# Reading an antibody interface with an acyl carrier protein

A glutamate projects from a helix of our target, an acyl carrier protein from an unclassified Kitasatospora. What should an antibody Fv place around it?

Target: MSSHVHPDLAEILVTAFQVPTEEVRPTATLEELGLDSLAVIELADILAERLAVQVTEGELAAGSSLAAVSALLGDRTGAR

Starting Fv: VH: EVQLVESGGGLIQPGGSLRLSCAASGLSLRYYSIHWVRQAPGKGLEWVSVLYILGNTHYADSVKGRFTISRNNSKNTLYLQMNSLRAEDTAIYYCARSLTFALDSWGQGTLVTVSS VL: DIQMTQSPSSVSASVGDRVTITCRASQGISDYLAWYQQKPGKAPQLLIYAADSLESGVPPRFSGSGSGTDFTLTITSLQPEDFASYYCQQTLLEPPWTFGGGTKVEIK

Every structure and binding verdict here is computed rather than measured. Numbering is sequential along each chain. Antibody residues are marked heavy-chain or light-chain, and unmarked residues belong to the target. Each round is compared with the parent, the best design so far.

## Round 1: light-chain Y32D

Q: Light-chain Tyr32, in CDR-L1, rests against Met1. Does aspartate raise predicted binding?

A: It doesn't; binding is about flat, and the parent stays. Aspartate finds no steady partner, suggesting that the Met1 contact is worth little.

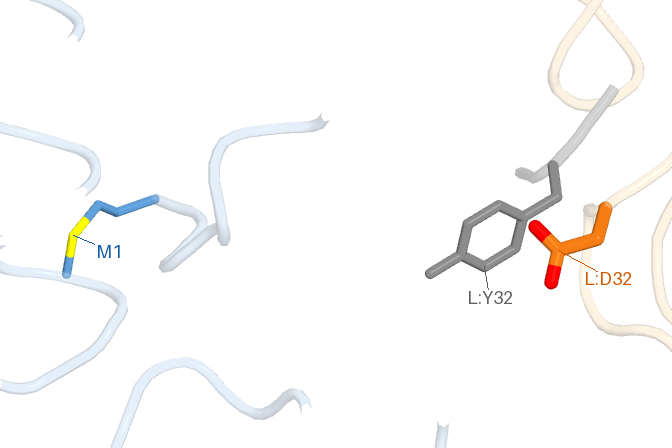
Light-chain Y32D near Met1, with the old side chain gray, the new one orange and target residues blue. Here and below, any dashes link polar atoms that lie close in one sampled model; the discussion ignores those that don't recur across predictions.

## Round 2: heavy-chain L54I

Q: Heavy-chain Leu54, in CDR-H2, touches Ala16. Should we consider isoleucine a downgrade?

A: No, a predicted upgrade, and we keep it. Isoleucine touches Ala16 and Gln18, and both its backbone and that of heavy-chain Ile53 now hydrogen-bond to the Thr15 backbone. Branching closer to the main chain may favor the extended shape this pairing needs.

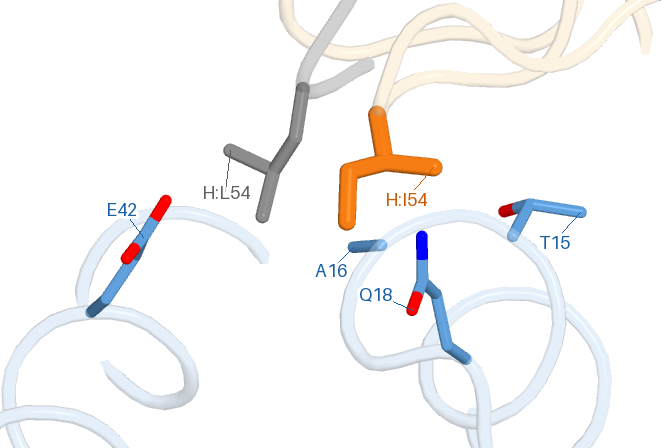
Heavy-chain L54I beside Thr15, Ala16 and Gln18.

## Round 3: heavy-chain Y32W

Q: Heavy-chain Tyr32, in CDR-H1, lies against Arg50. Is tryptophan expected to enhance or reduce affinity?

A: Neither is expected, so the parent stands. Tryptophan also meets Arg50, and either aromatic face probably suits the arginine.

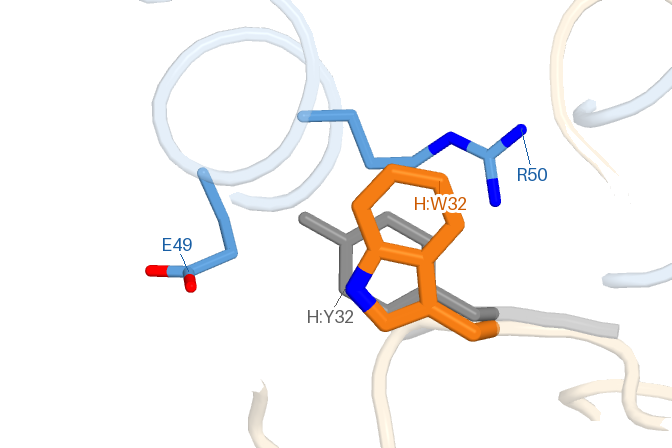
Heavy-chain Y32W beside Glu49 and Arg50.

## Round 4: heavy-chain I54L + T100L

Q: Heavy-chain Ile54 engages Thr15, Ala16 and Gln18. In CDR-H3, heavy-chain Thr100 touches Pro7 and bonds through its backbone to Asp8. Does binding rise with leucine at both?

A: No, predicted binding falls. Heavy-chain Leu54 touches Ala16 and Phe17 but loses the Thr15 bond, while heavy-chain Leu100 switches its backbone bond to Glu11. Either change could be responsible.

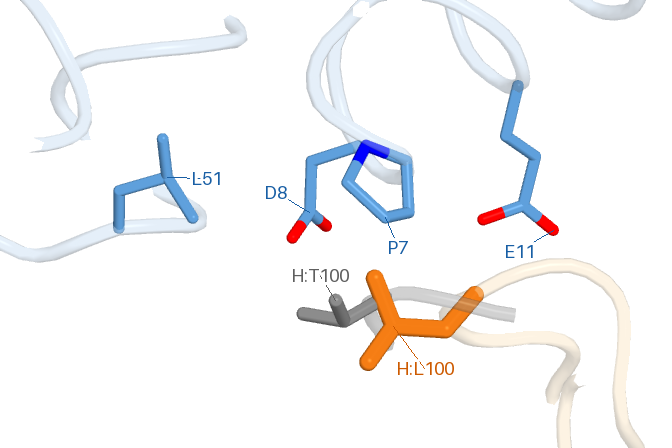
Heavy-chain T100L near Pro7, Asp8 and Glu11.

## Round 5: heavy-chain T100N + light-chain L93I

Q: Heavy-chain Thr100 meets Pro7 and Asp8, and light-chain Leu93, in CDR-L3, touches Thr21. Do asparagine and isoleucine raise predicted binding?

A: They do, and both carry forward. The asparagine's backbone bonds to both Asp8 and Glu11, the isoleucine adds Val14, and heavy-chain Leu99 reaches Asp8. A compact polar residue plausibly suits the acidic patch, and a hydrocarbon the valine, but we cannot divide the credit.

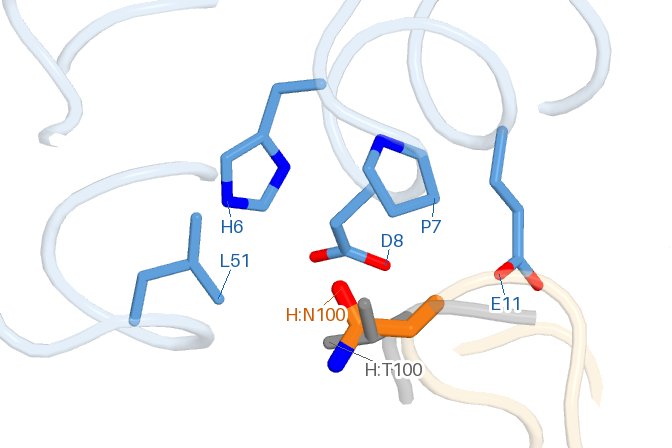
Heavy-chain T100N near Pro7, Asp8 and Glu11.

## Round 6: heavy-chain F101K

Q: Heavy-chain Phe101, in CDR-H3, covers Ala10 and Glu11, with a backbone bond to the latter. Is lysine a downgrade?

A: Yes, a predicted downgrade. Lysine keeps Glu11 and reaches Pro7 but leaves Ala10, and heavy-chain Leu99 loses Asp8. Covering the helix with a ring apparently matters more than offering an opposite charge.

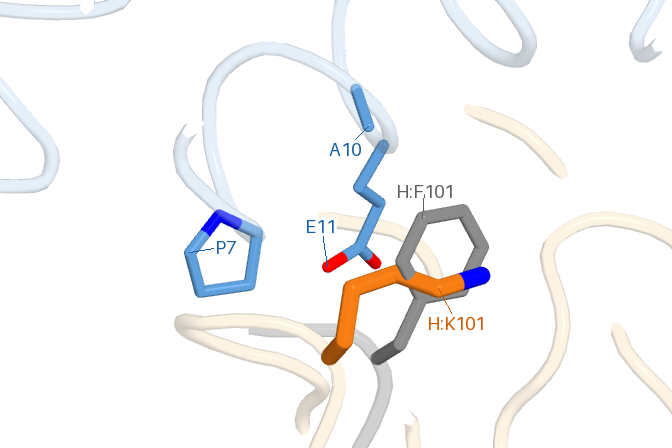
Heavy-chain F101K beside Pro7, Ala10 and Glu11.

## Round 7: heavy-chain N56S + L99Y

Q: Heavy-chain Asn56, in CDR-H2, grazes Gln18, while heavy-chain Leu99, in CDR-H3, contacts Asp8 and Arg50. Should serine and tyrosine enhance or reduce affinity?

A: They are expected to reduce it. Serine has no lasting contact. Tyrosine adds Leu51 and a bond to the Arg50 backbone, but heavy-chain Asn100 stops nestling against Asp8. The ring may crowd its neighbor, though neither mutation is isolated.

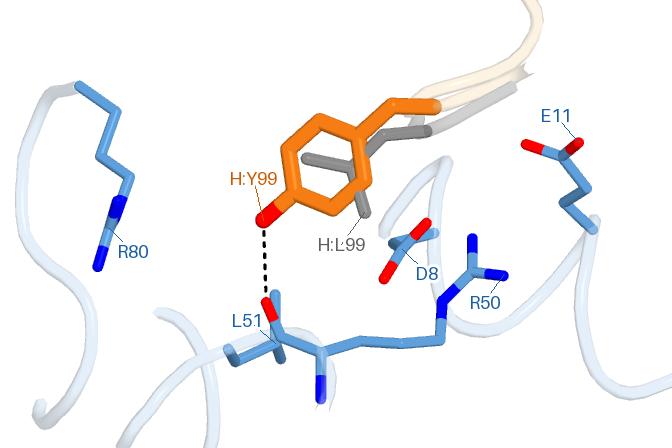
Heavy-chain L99Y among Asp8, Arg50 and Leu51.

## Round 8: heavy-chain N100Y + light-chain A50W

Q: Heavy-chain Asn100 sits against Pro7 and Asp8, whereas light-chain Ala50, in CDR-L2, has no steady partner. Does binding rise with two aromatics?

A: No, it falls in the model. Tryptophan reaches His4 and Pro7, and tyrosine keeps the backbone bonds but loses its packing against Asp8. Together the rings may be too bulky here.

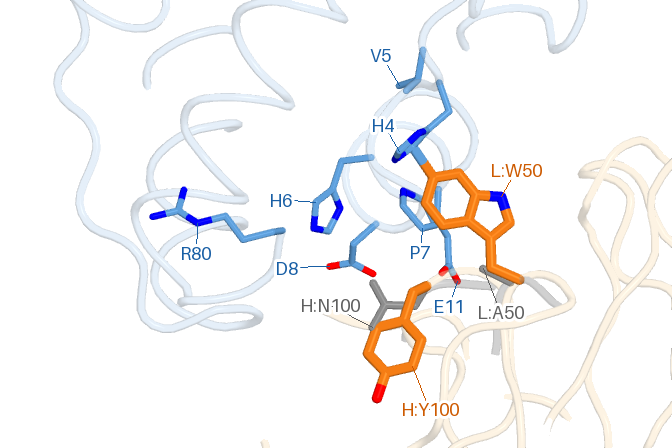
Heavy-chain N100Y + light-chain A50W around His4, Pro7 and Asp8.

## Round 9: heavy-chain N100R

Q: The backbone of heavy-chain Asn100 bonds to two acids, Asp8 and Glu11. Does a positive arginine raise binding?

A: It doesn't; it lowers predicted binding. Pro7 and Glu11 remain engaged, but Asp8 is lost, and heavy-chain Leu99 leaves Arg50. The long side chain probably unsettles the loop's fit.

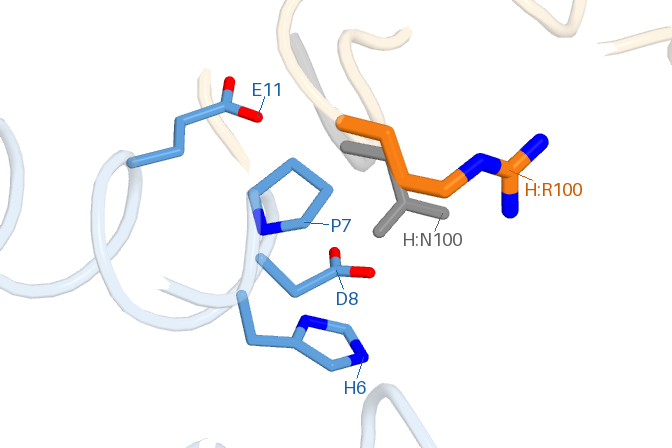
Heavy-chain N100R near Pro7, Asp8 and Glu11.

## Round 10: heavy-chain Y31W

Q: Heavy-chain Tyr31, in CDR-H1, leans on Ile46 and Glu49, its backbone bonded to Arg50. Should tryptophan count as a downgrade?

A: Yes, a computed downgrade. Tryptophan retains all these partners, so the contacts do not explain the loss.

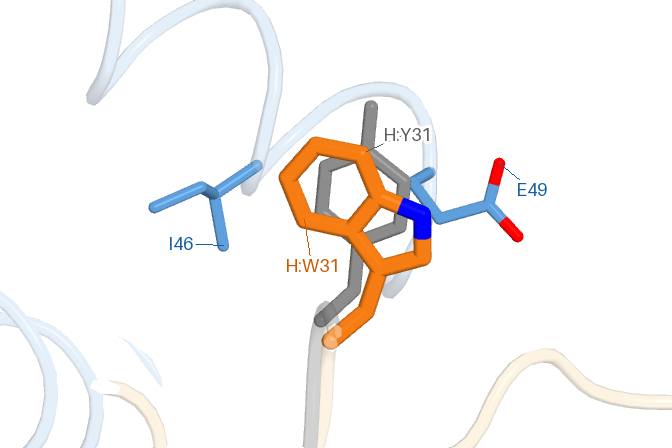
Heavy-chain Y31W beside Ile46 and Glu49.

## Round 11: heavy-chain L99F + N100I

Q: Heavy-chain Leu99 touches Asp8 and Arg50, and heavy-chain Asn100 bonds to Asp8 and Glu11. Is this hydrophobic pair expected to enhance or reduce affinity?

A: A reduction is expected. Phenylalanine adds Leu51 and Arg80, but isoleucine lacks the backbone bond to Asp8. Extra nonpolar surface may be poor compensation for that bond.

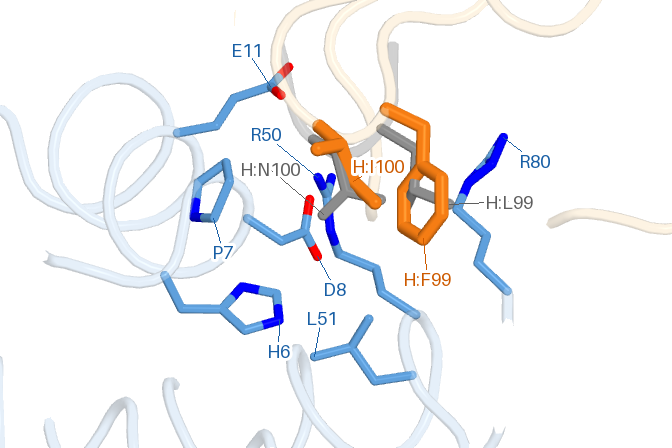
Heavy-chain L99F + N100I among Asp8, Glu11, Arg50 and Leu51.

## Round 12: heavy-chain Y32W + H58Y

Q: Heavy-chain Tyr32 meets Arg50, while heavy-chain His58, in CDR-H2, makes no stable target contact. Does binding rise with tryptophan and tyrosine?

A: Yes, predicted binding rises, and both join the parent. Tryptophan stays on Arg50, and tyrosine still lacks a partner. Heavy-chain Asn100 trades packing against Asp8 for a bond to its backbone, and heavy-chain Leu99 leaves Arg50. Tryptophan alone is neutral in an earlier parent, so an indirect effect of the tyrosine or the combination is plausible, but the contacts cannot settle it.

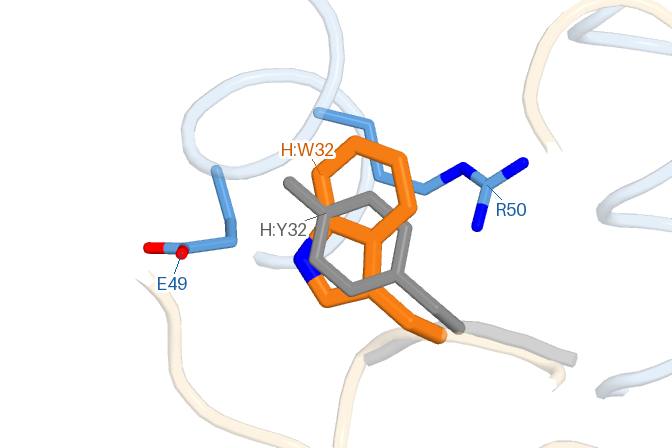
Heavy-chain Y32W near Glu49 and Arg50.

## Round 13: heavy-chain I54F + L99S

Q: Heavy-chain Ile54 contacts Thr15, Ala16 and Gln18, and heavy-chain Leu99 touches Asp8. Do phenylalanine and serine raise binding?

A: They don't; predicted binding drops sharply. The ring reaches Phe17, Glu42 and Ile46, both backbone bonds to Thr15 vanish, and serine only brushes the target. Two loops probably lose their grip at once.

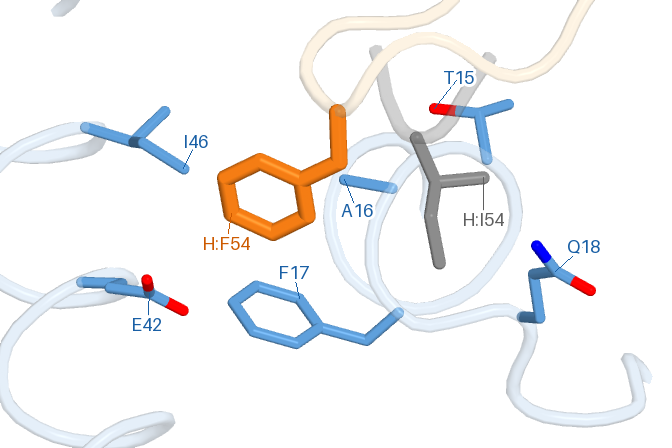
Heavy-chain I54F among Thr15, Phe17, Glu42 and Ile46.

## Round 14: heavy-chain N100R + F101N

Q: Heavy-chain Asn100 engages Pro7, Asp8 and Glu11, and heavy-chain Phe101 covers Ala10 and Glu11. Is arginine plus asparagine a downgrade?

A: Yes, a large predicted one. Arginine keeps only a backbone bond to Asp8, and asparagine only one to Glu11. Such bonds seem insufficient without side chains fitted around them.

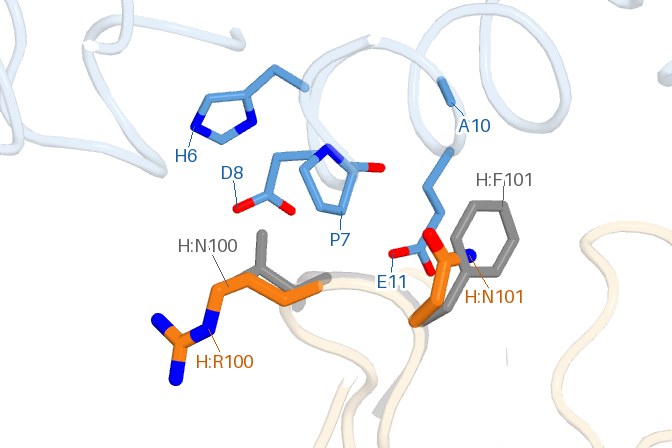
Heavy-chain N100R + F101N near Pro7, Asp8, Ala10 and Glu11.

## Round 15: heavy-chain Y31G + L99P

Q: Heavy-chain Tyr31 rests on Ile46 and Glu49, and heavy-chain Leu99 on Asp8. Should glycine and proline enhance or reduce affinity?

A: They are expected to reduce it greatly. The antibody cannot be placed reliably, leaving no contacts to interpret. Glycine removes a ring and proline constrains the backbone, and either might be costly.

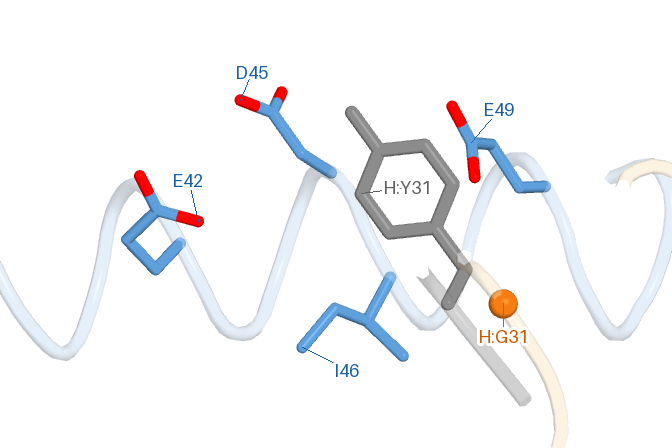
Heavy-chain Y31G with Ile46 and Glu49.

## Round 16: heavy-chain N100Q

Q: Heavy-chain Asn100 hydrogen-bonds to the Asp8 backbone. Does binding rise with glutamine, one methylene longer?

A: No, modelled binding falls steeply. Glutamine bonds to Asp8 through its side chain and reaches Arg80, which gains a salt bridge with light-chain Glu55. However, the backbone-mediated bonds with Asp8 disappear, as does the bond from heavy-chain Ser98 to Arg50. The amide's exact reach appears to matter.

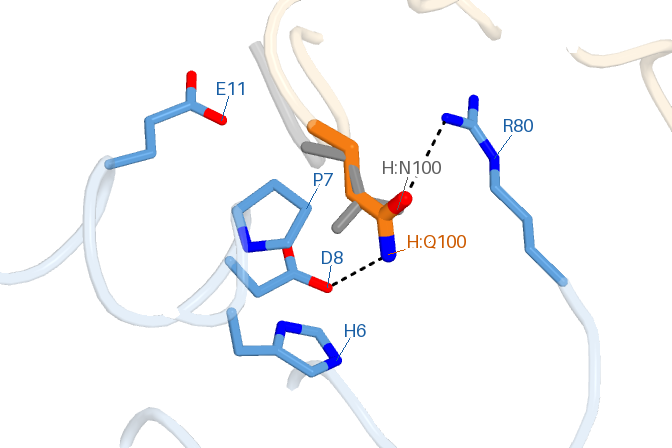
Heavy-chain N100Q among Pro7, Asp8, Glu11 and Arg80.

## Round 17: heavy-chain Y31N

Q: Heavy-chain Tyr31 spans Ile46 and Glu49. Does the smaller asparagine raise binding?

A: It doesn't; predicted binding is far lower. Asparagine bonds to Glu49 and keeps the backbone bond to Arg50, but the packing is gone and the antibody shifts. The ring probably helps seat it.

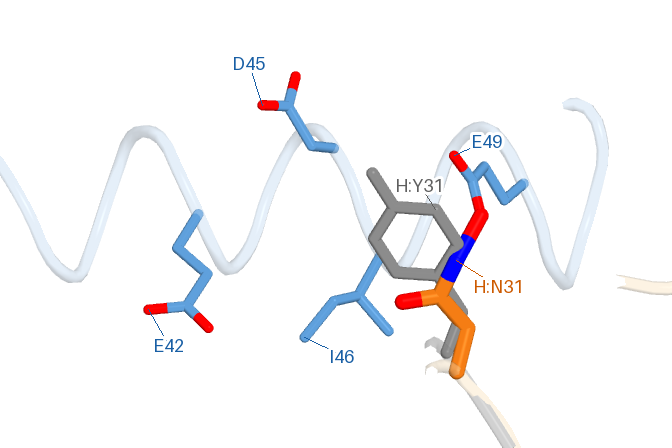
Heavy-chain Y31N beside Ile46 and Glu49.

## Round 18: heavy-chain Y52H + N100K

Q: Heavy-chain Tyr52, in CDR-H2, touches Thr15, and heavy-chain Asn100 holds Pro7, Asp8 and Glu11. Is histidine plus lysine a downgrade?

A: Yes, a severe one by prediction. Histidine keeps Thr15, but lysine loses Asp8, and neighboring residues lose contacts with Asp8, Thr15 and Arg50. The resemblance to arginine in round 9 suggests a similar misfit, though histidine may contribute.

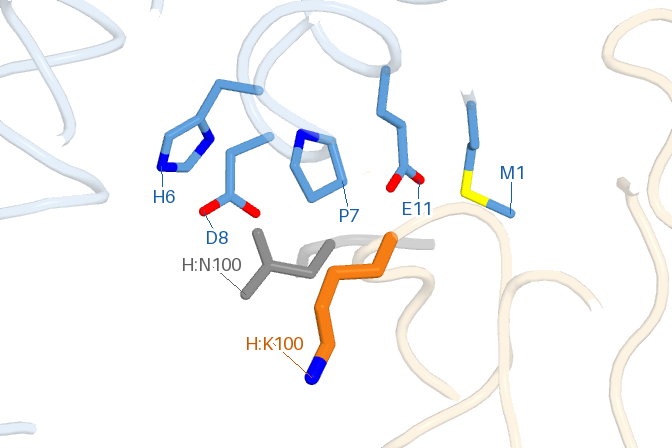
Heavy-chain N100K near Pro7, Asp8 and Glu11.

## Heavy-chain Y32W + L54I + H58Y + N100 from T100N, with light-chain L93I

The best design comes from round 12 and is predicted to bind far better than the start.

Final Fv: VH: EVQLVESGGGLIQPGGSLRLSCAASGLSLRYWSIHWVRQAPGKGLEWVSVLYIIGNTYYADSVKGRFTISRNNSKNTLYLQMNSLRAEDTAIYYCARSLNFALDSWGQGTLVTVSS VL: DIQMTQSPSSVSASVGDRVTITCRASQGISDYLAWYQQKPGKAPQLLIYAADSLESGVPPRFSGSGSGTDFTLTITSLQPEDFASYYCQQTLIEPPWTFGGGTKVEIK

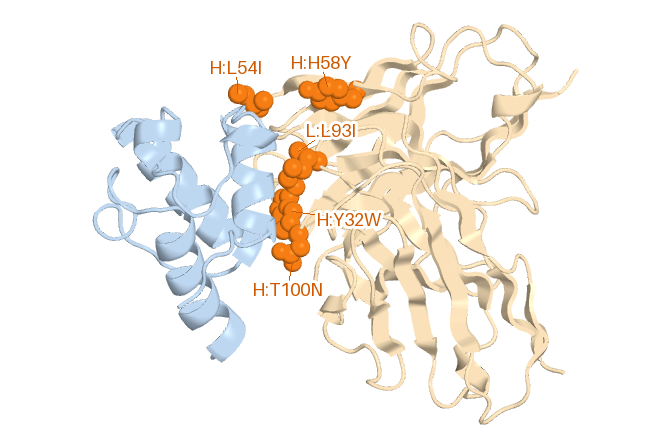
The final complex, with the target pale blue, the antibody pale orange and side chains that differ from the start as orange spheres.

## What does this target want?

Along Pro7, Asp8, Ala10 and Glu11, the predictions favor a closely fitted, hydrogen-bonded CDR-H3. Heavy-chain Ser98 bonds to Glu11, and short, polar heavy-chain Asn100 sits between aliphatic heavy-chain Leu99 and aromatic heavy-chain Phe101.

Elsewhere they favor beta-branched heavy-chain Ile54 for backbone pairing with Thr15, heavy-chain Tyr31 over Ile46 and Glu49, and an aromatic at heavy-chain position 32 against Arg50. Light-chain Ile93 covers Val14 and Thr21, although its benefit, like that of heavy-chain Tyr58, is never isolated.

They disfavor long or positive side chains at heavy-chain position 100, removing the ring at heavy-chain position 101, and exchanging heavy-chain Tyr31 for something larger or smaller. In these models, added contacts and opposite charges do not make up for losing the backbone-mediated bonds at Asp8 and Thr15.